Q: An isoleucine in a loop of the target, a C_GCAxxG_C_C family protein, lies against both the framework and CDR2 of a nanobody.

The target sequence is MSDTTSKRVEEALNKHAKGYNCAQSVSCAFCDKTGIEEETMFRFTEGMGLGMGGMEGTCGAISAAAVLSGLKNSSARLDKPDSKRSSHEASKKCLSEFKEQNKSVICKDLKGIETGTVLRSCNDCIADAVRIIDHELFGEE

The starting nanobody, our binder, is DVQLVESGGGLVQPGGSLRLSCAASESDLSPLDIAWYRQGPGEQRELVAVILDTGTPKYADSVKGRFTISRDNAKNMVYLLMSNLRPEDTAVYYCNRLDDEPWGQGTQVTVSS

Folding the sequences together gives this model.
Amino acid sequence: MSDTTSKRVEEALNKHAKGYNCAQSVSCAFCDKTGIEEETMFRFTEGMGLGMGGMEGTCGAISAAAVLSGLKNSSARLDKPDSKRSSHEASKKCLSEFKEQNKSVICKDLKGIETGTVLRSCNDCIADAVRIIDHELFGEE
Amino acid sequence: DVQLVESGGGLVQPGGSLRLSCAASESDLSPLDIAWYRQGPGEQRELVAVILDTGTPKYADSVKGRFTISRDNAKNMVYLLMSNLRPEDTAVYYCNRLDDEPWGQGTQVTVSS
């Protein structure tokens, strides 16, 4: 893991320790790559945590990849949208890698609420997501 | 930052009941998702119940129908009512925020035949 990626993982985990949810932790750790102010990113991603509020949705840590894929890949042509495929492909790649690594992308599965067995801790999900996003969306530049 | 203290464990016969309590002295629990975990001898820690900040409870399949998680905002407490206890419920029980946090000492529940 590159020194830059290790530093970004540490930053995301520090944010989580301060009380950011997993989506906020991952997304805000990439604000330097997107130009989005941290306060704005924090508010934008808040509802994505806890599997979109009730554990039934996608893990907030890897859902950050969808937000960041759009911020990186979108042409922002409001009158003639033309970049959906590029954003979808990037987001799908990140989620697929997370799923292959962790067996699920669903919050309740990862936390093990039905089975009693944790598949991946929240901090590990954050670290995994940061590594995947850094590699797939931003390369090792 | 959030320190949670478990209590209410003890020795009980199979089929018996216990109510565990989860208290915080310095933090308001009402906006938090609180979970009960347990760890039996030589076993991995497992999640047994969650109460979300909305009041919605969720249960592991192994305890569904026998355990009830609840909260009392006026007392800043979360409870786990365990009914129809079985020897396999023997464990140290911990409460914590649903996300990873430092663990307390826990409270021992022993179900002895």

Numbering runs sequentially along each chain, not by an antibody scheme. How do the two meet?

A: All structures and outcomes here come from computation, not measurement. That isoleucine is target I113, contacted by binder L47, V50, K58 and A60. Nearby, the binder's framework makes backbone hydrogen bonds with the target's loop. Binder L52 rests on target L50, while L98 and D99 in CDR3 reach target H16, M55, K111 and C122. Each trial edits the best design so far, the incumbent, and is compared with it.

Q: The first trial makes K to I at position 58 and L to Y at position 98. K58 lies against target M55 and I113 and forms a salt bridge with target E56, while L98 touches target M55 and K111. What happens?

A: The variant ranks worse and has no reliable pose. Isoleucine cannot form the salt bridge and tyrosine needs more room, but either edit could be responsible.

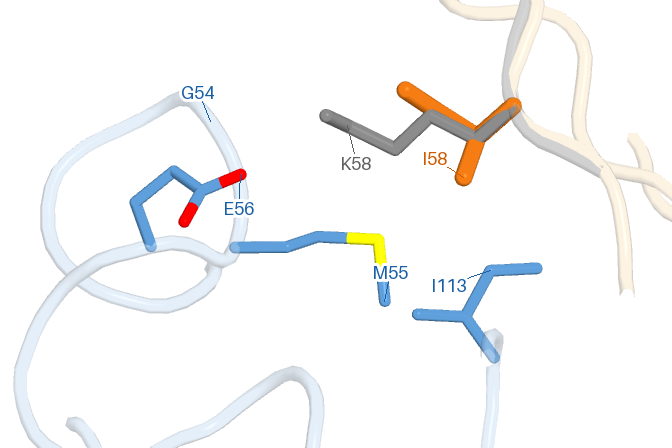
K to I at position 58, laid onto the earlier pose near target M55, E56 and I113, with the old side chain gray, the new orange and the target blue. Throughout, dashed lines are the polar contacts of just the one model drawn; a bond that most other predictions lack is treated as absent in the text.

Q: What about V to T at position 50 with L to P at position 98? V50 rests on target I113, and L98 on target M55 and K111.

A: Predicted binding is weaker, and the placement is uncertain. Threonine may put a hydroxyl against a nonpolar surface, and proline may distort CDR3.

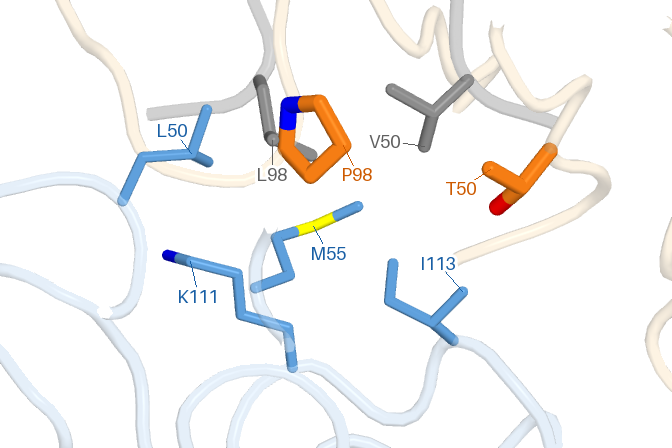
V to T at position 50 and L to P at position 98, with target L50, M55, K111 and I113.

Q: Next come L to V at position 52, which touches target L50, and L to W at position 98, beside target M55 and K111.

A: This ranks worse, with no trustworthy pose. Valine might fall short, or tryptophan might crowd its neighbors.

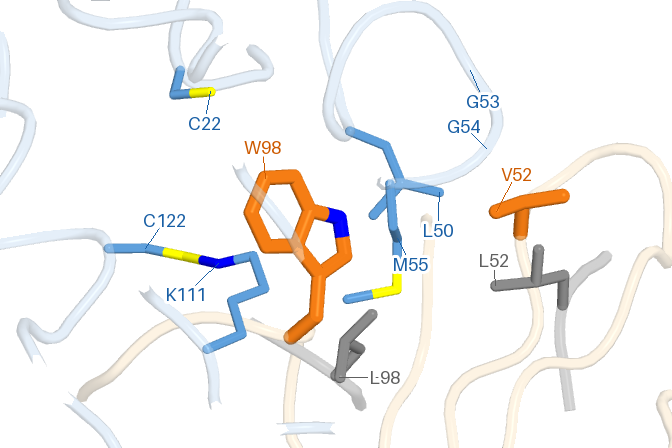
The edits to V52 and W98, with target L50, M55, K111 and C122.

Q: Suppose K to R at position 58, the partner of target E56, joins L to P at position 98, against target M55 and K111.

A: The pair is predicted to destabilize the complex, and no clear pose emerges. Arginine keeps the charge, so proline is the more natural suspect, though neither is isolated.

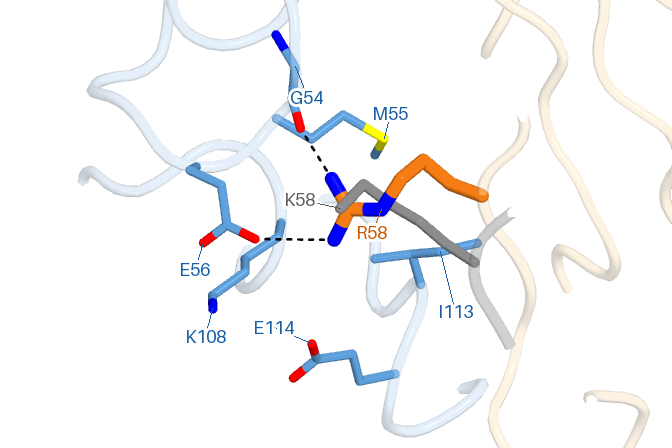
K to R at position 58, with target M55, E56 and I113.

Q: And L to M at position 52 with D to N at position 100? L52 lies on target L50, and D100 only grazes target N123.

A: Predicted binding is weaker. The edits add flexibility and remove a charge, but with the pose unresolved, no contact explains the result.

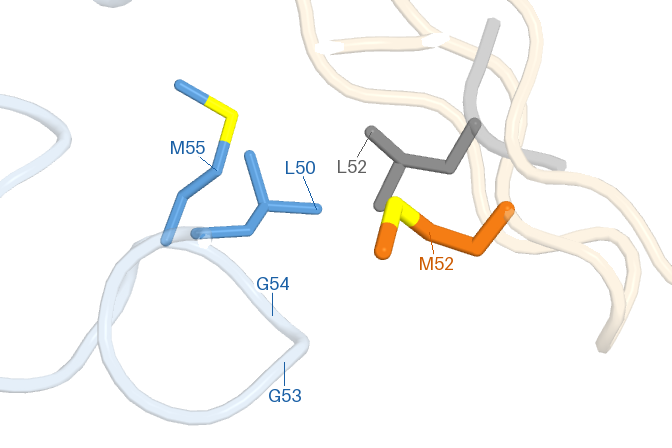
L to M at position 52, with target L50, G54 and M55.

Q: Within CDR3, take L to S at position 98, next to target M55 and K111, and D to R at position 100, at the edge of target N123.

A: It ranks worse and lacks a dependable pose. Losing leucine's nonpolar surface or reversing the charge could each matter. The starting design remains the incumbent.

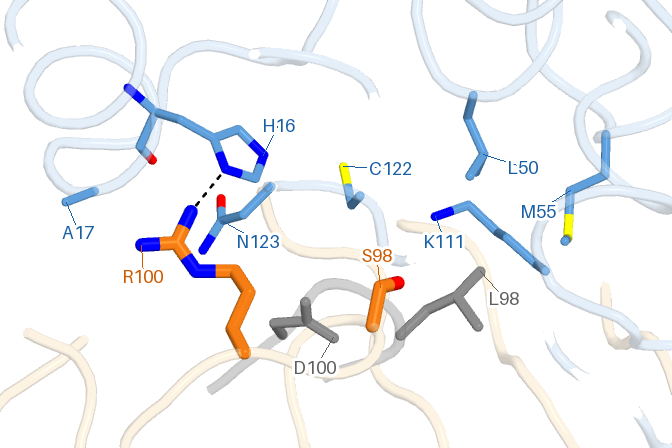
The edits to S98 and R100, with target H16, M55, K111 and N123.

Q: In CDR1, the edits are P to I at position 31 and D to E at position 33. P31 has no persistent target contact, and D33 just brushes target L50.

A: This ranks better and becomes the incumbent. I31 makes no lasting contact either, but E33 packs against target L50, plausibly through its extra methylene. Binder L52 gains target G54 and M55, and binder D61 packs against target E114, while K58 leaves target M55. Removing proline may also let the loop settle differently.

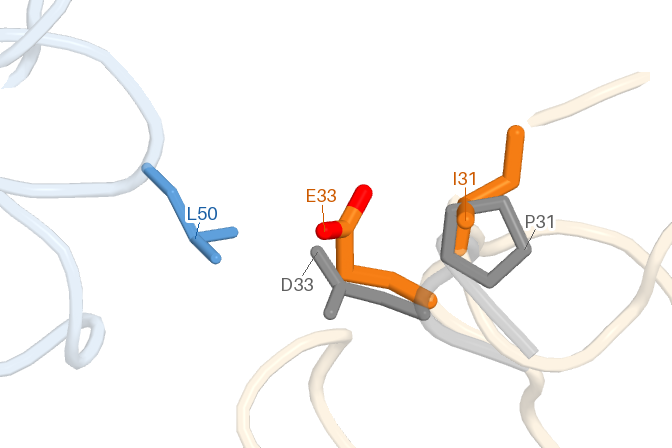
P to I at position 31 and D to E at position 33, with target L50.

Q: Now E to D at position 33 comes with D to S at position 99. E33 touches target L50. D99 lies against target K111, S121 and C122, with a salt bridge to K111 and a hydrogen bond to the C122 backbone.

A: Together they are predicted to destabilize the complex, leaving the pose in doubt. Both side chains get shorter, and either might lose its hold.

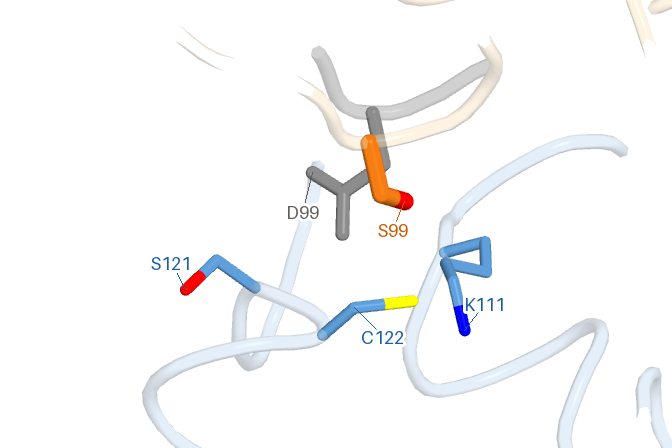
D to S at position 99, with target K111, S121 and C122.

Q: What does D to S at position 99 do alone, given the same bonds to target K111 and C122?

A: It ranks about the same, and the incumbent stays. S99 only skims target H16, C122 and N123, while binder K58 regains target M55. The salt bridge appears dispensable, which points to the shortening at position 33 as the likely problem in the previous trial.

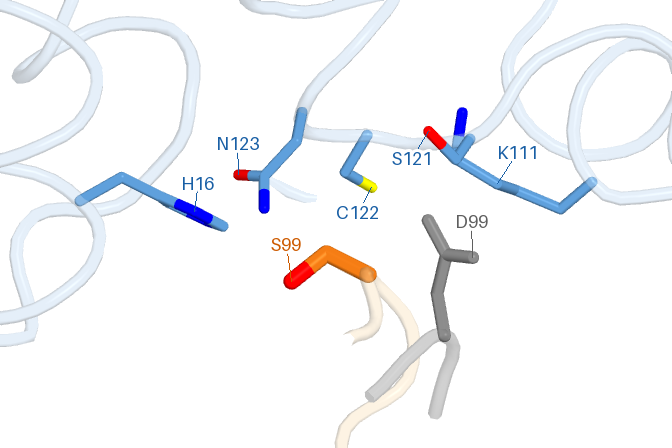
D to S at position 99, with target H16, K111, C122 and N123.

Q: Consider Y to A at position 59 with D to T at position 99. Y59 hardly touches target I113, and D99 holds target K111, S121 and C122.

A: Predicted binding is stronger, so both edits are carried forward. A59 remains marginal to target I113, T99 packs against target H16 and C122, and K58 returns to target M55. Threonine's methyl group may supply packing that serine lacks, although the alanine could contribute too.

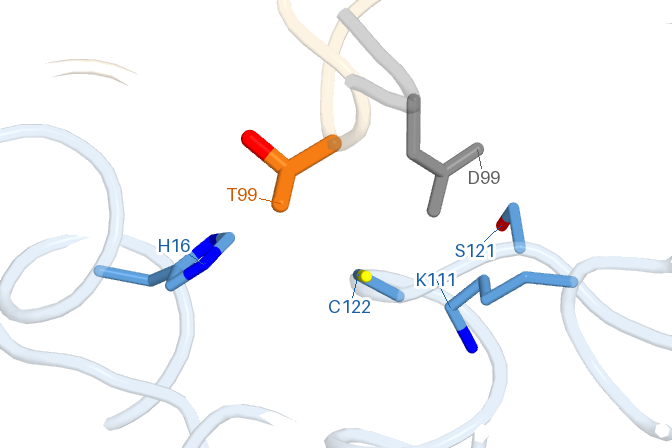
D to T at position 99, with target H16, K111, S121 and C122.

Q: How about L to V at position 52 with L to F at position 98? L52 now spans target L50, G54 and M55, and L98 touches target M55.

A: The variant ranks worse. V52 keeps only target L50. F98 reaches target M55, K111 and C122 and makes a backbone hydrogen bond with C122, but T99 trades target H16 and C122 for N123, and K58 loses target M55. The ring's added contacts may come at its neighbors' expense, or valine may simply be too short.

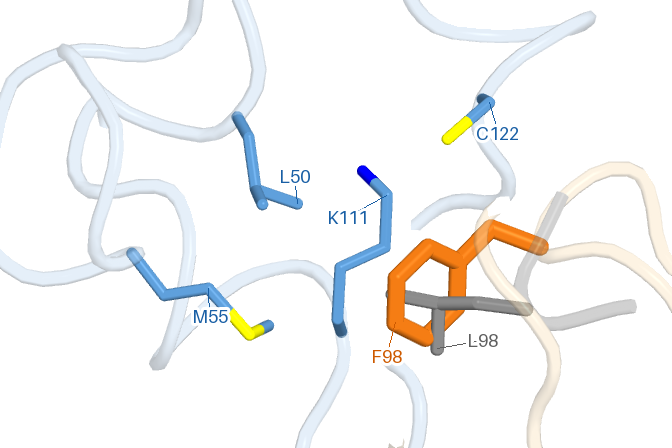
L to F at position 98, with target M55, K111 and C122.

Q: Then there is K to L at position 58 with L to V at position 98. K58 touches target M55 and I113, pairs with E56 and hydrogen-bonds to the G54 backbone. L98 rests on target M55.

A: Predicted binding is weaker. L58 keeps the packing but neither polar interaction, and V98 makes only glancing contact with target M55, K111 and C122. Either loss could account for it.

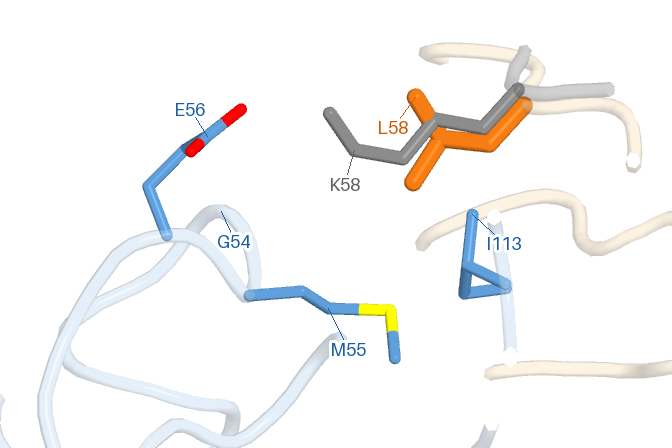
K to L at position 58, with target G54, M55, E56 and I113.

Q: What if the only edit is K to N at position 58, the residue contacting target G54, M55, E56 and I113?

A: It is predicted to stabilize the complex, giving a new incumbent. N58 gives up lysine's contacts and hydrogen-bonds to the backbone of target I113. A short amide may hold that loop at less cost than a flexible lysine, with a bond that leucine and isoleucine side chains cannot make. This salt bridge also seems unnecessary.

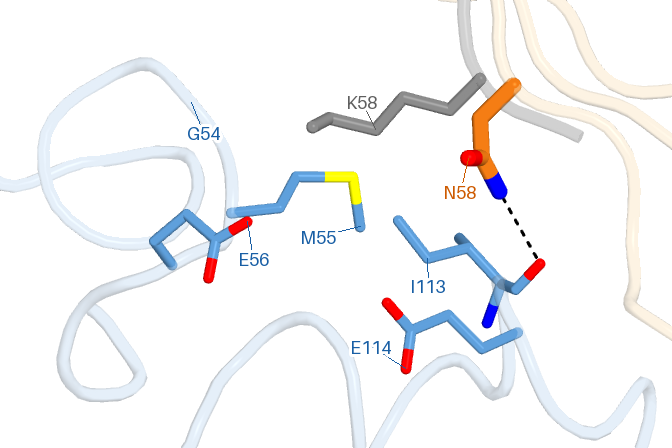
K to N at position 58, with target G54, M55, E56 and I113.

Q: Binder V50 sits against target I113. How does V to L at position 50 fare?

A: It ranks far worse. The new leucine touches target M55 as well as I113, but binder L47 loses its packing on I113 and N58 loses its hydrogen bond. The larger side chain probably pushes the target's loop away from those partners.

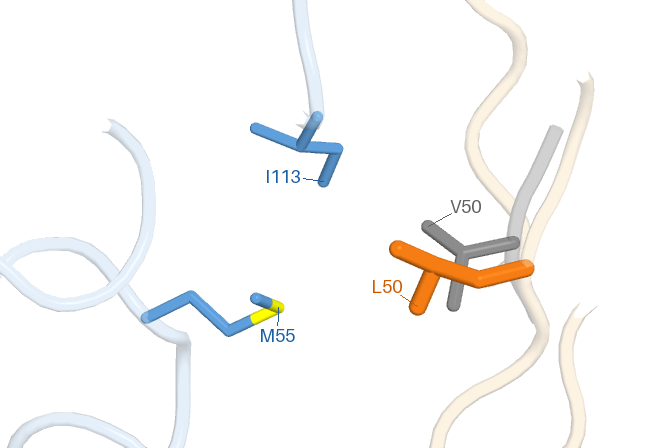
V to L at position 50, with target M55 and I113.

Q: Take L to V at position 98, which touches target M55, and T to S at position 99, which touches target C122.

A: Predicted binding is much weaker. V98 contacts target K111 instead of M55, and S99 lies against K111 and C122. Trimming both residues may let CDR3 shift into a poorer fit, though their effects cannot be separated.

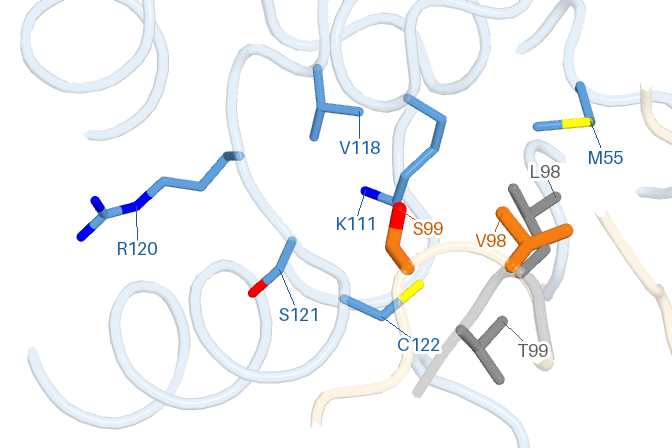
The edits to V98 and S99, with the old binder laid onto the new pose near target M55, K111 and C122.

Q: Another trial pairs L to F at position 32 with E to W at position 101. L32 has no consistent target contact, and E101 grazes target S121.

A: This ranks better and takes over as the incumbent. F32 packs against target G19, while W101 finds no steady partner. Binder R97 now packs against target H16 and hydrogen-bonds to it, including its backbone, as L98 leaves target M55 and T99 leaves C122. Glycine exposes backbone that may suit a flat ring, but the CDR3 rearrangement could matter as much.

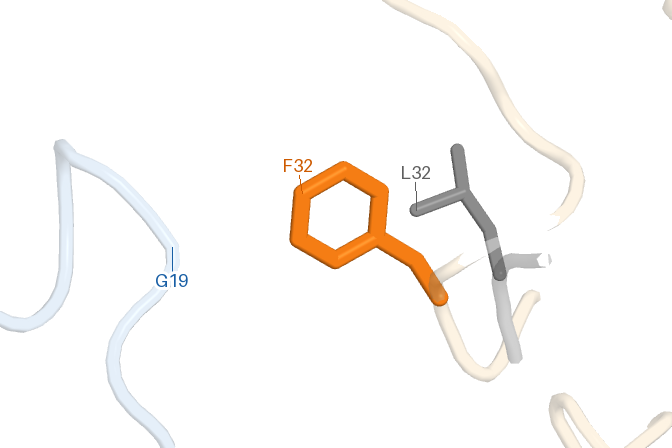
L to F at position 32, with target G19.

Q: Binder D53 makes only slight contact with target L50. What comes of D to E at position 53?

A: The edit is predicted to destabilize the complex. E53 touches target L50 just as lightly, and binder L52 loses target G54. The extra length seems to disturb CDR2 without gaining anything.

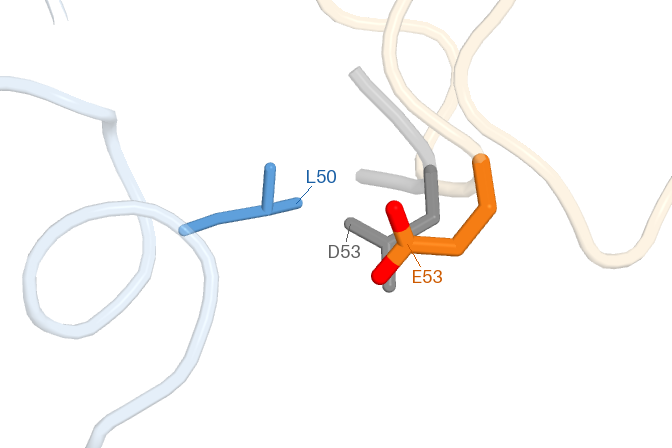
D to E at position 53, with target L50.

Q: And D to R at position 53, from that same spot beside target L50?

A: It ranks far worse. R53 hydrogen-bonds to the backbone of target G19, but binder L47 loses packing on target G116, V50 on I113 and L52 on G54. As with glutamate, a longer side chain appears to unseat its neighbors, here more widely.

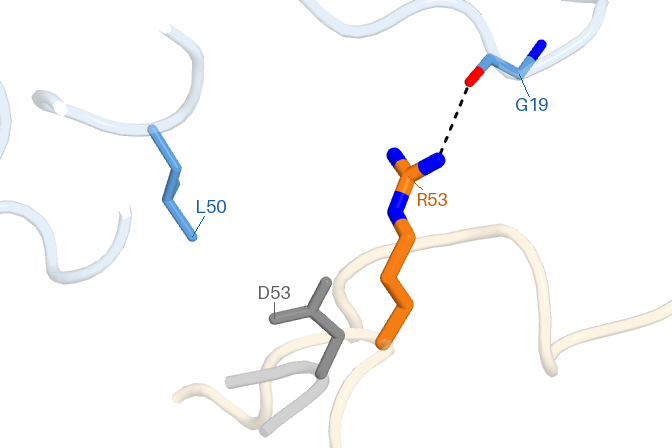
D to R at position 53, with target G19 and L50.

Q: Which design is best overall?

A: The incumbent carrying I31, F32, E33, N58, A59, T99 and W101 ranks far better than the start, with a moderately confident predicted interface.

Its sequence is DVQLVESGGGLVQPGGSLRLSCAASESDLSIFEIAWYRQGPGEQRELVAVILDTGTPNAADSVKGRFTISRDNAKNMVYLLMSNLRPEDTAVYYCNRLTDWPWGQGTQVTVSS

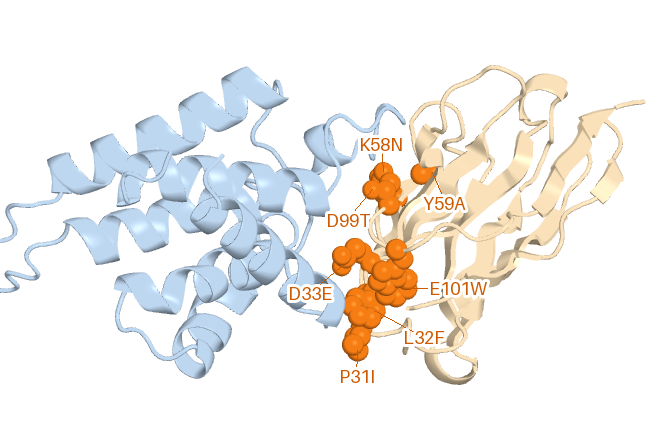
The whole final complex, with the target pale blue, the binder pale orange and the side chains that differ from the start as orange spheres.

Q: What does this target want from a binder?

A: The predictions favor a close fit around the target's I113 loop: nonpolar L47, compact V50, a short amide at binder position 58, and backbone hydrogen bonds from L47 and D61 to target G116 and E114. They favor leucine at binder position 52 across target L50, G54 and M55, glutamate's reach at 33 and, less certainly, an aromatic ring at 32 against target G19.

In CDR3, binder R97 holds target H16, L98 packs against target C122, and D100 contacts both while hydrogen-bonding to the target's N123 backbone. Every replacement of L98 ranks worse, though always alongside another edit.

The predictions argue against extra bulk at binder position 50, longer side chains at 53 and shortening 98 and 99 together. Neither starting salt bridge appears essential, and a new contact seems to be a poor trade when it displaces the packing around target I113.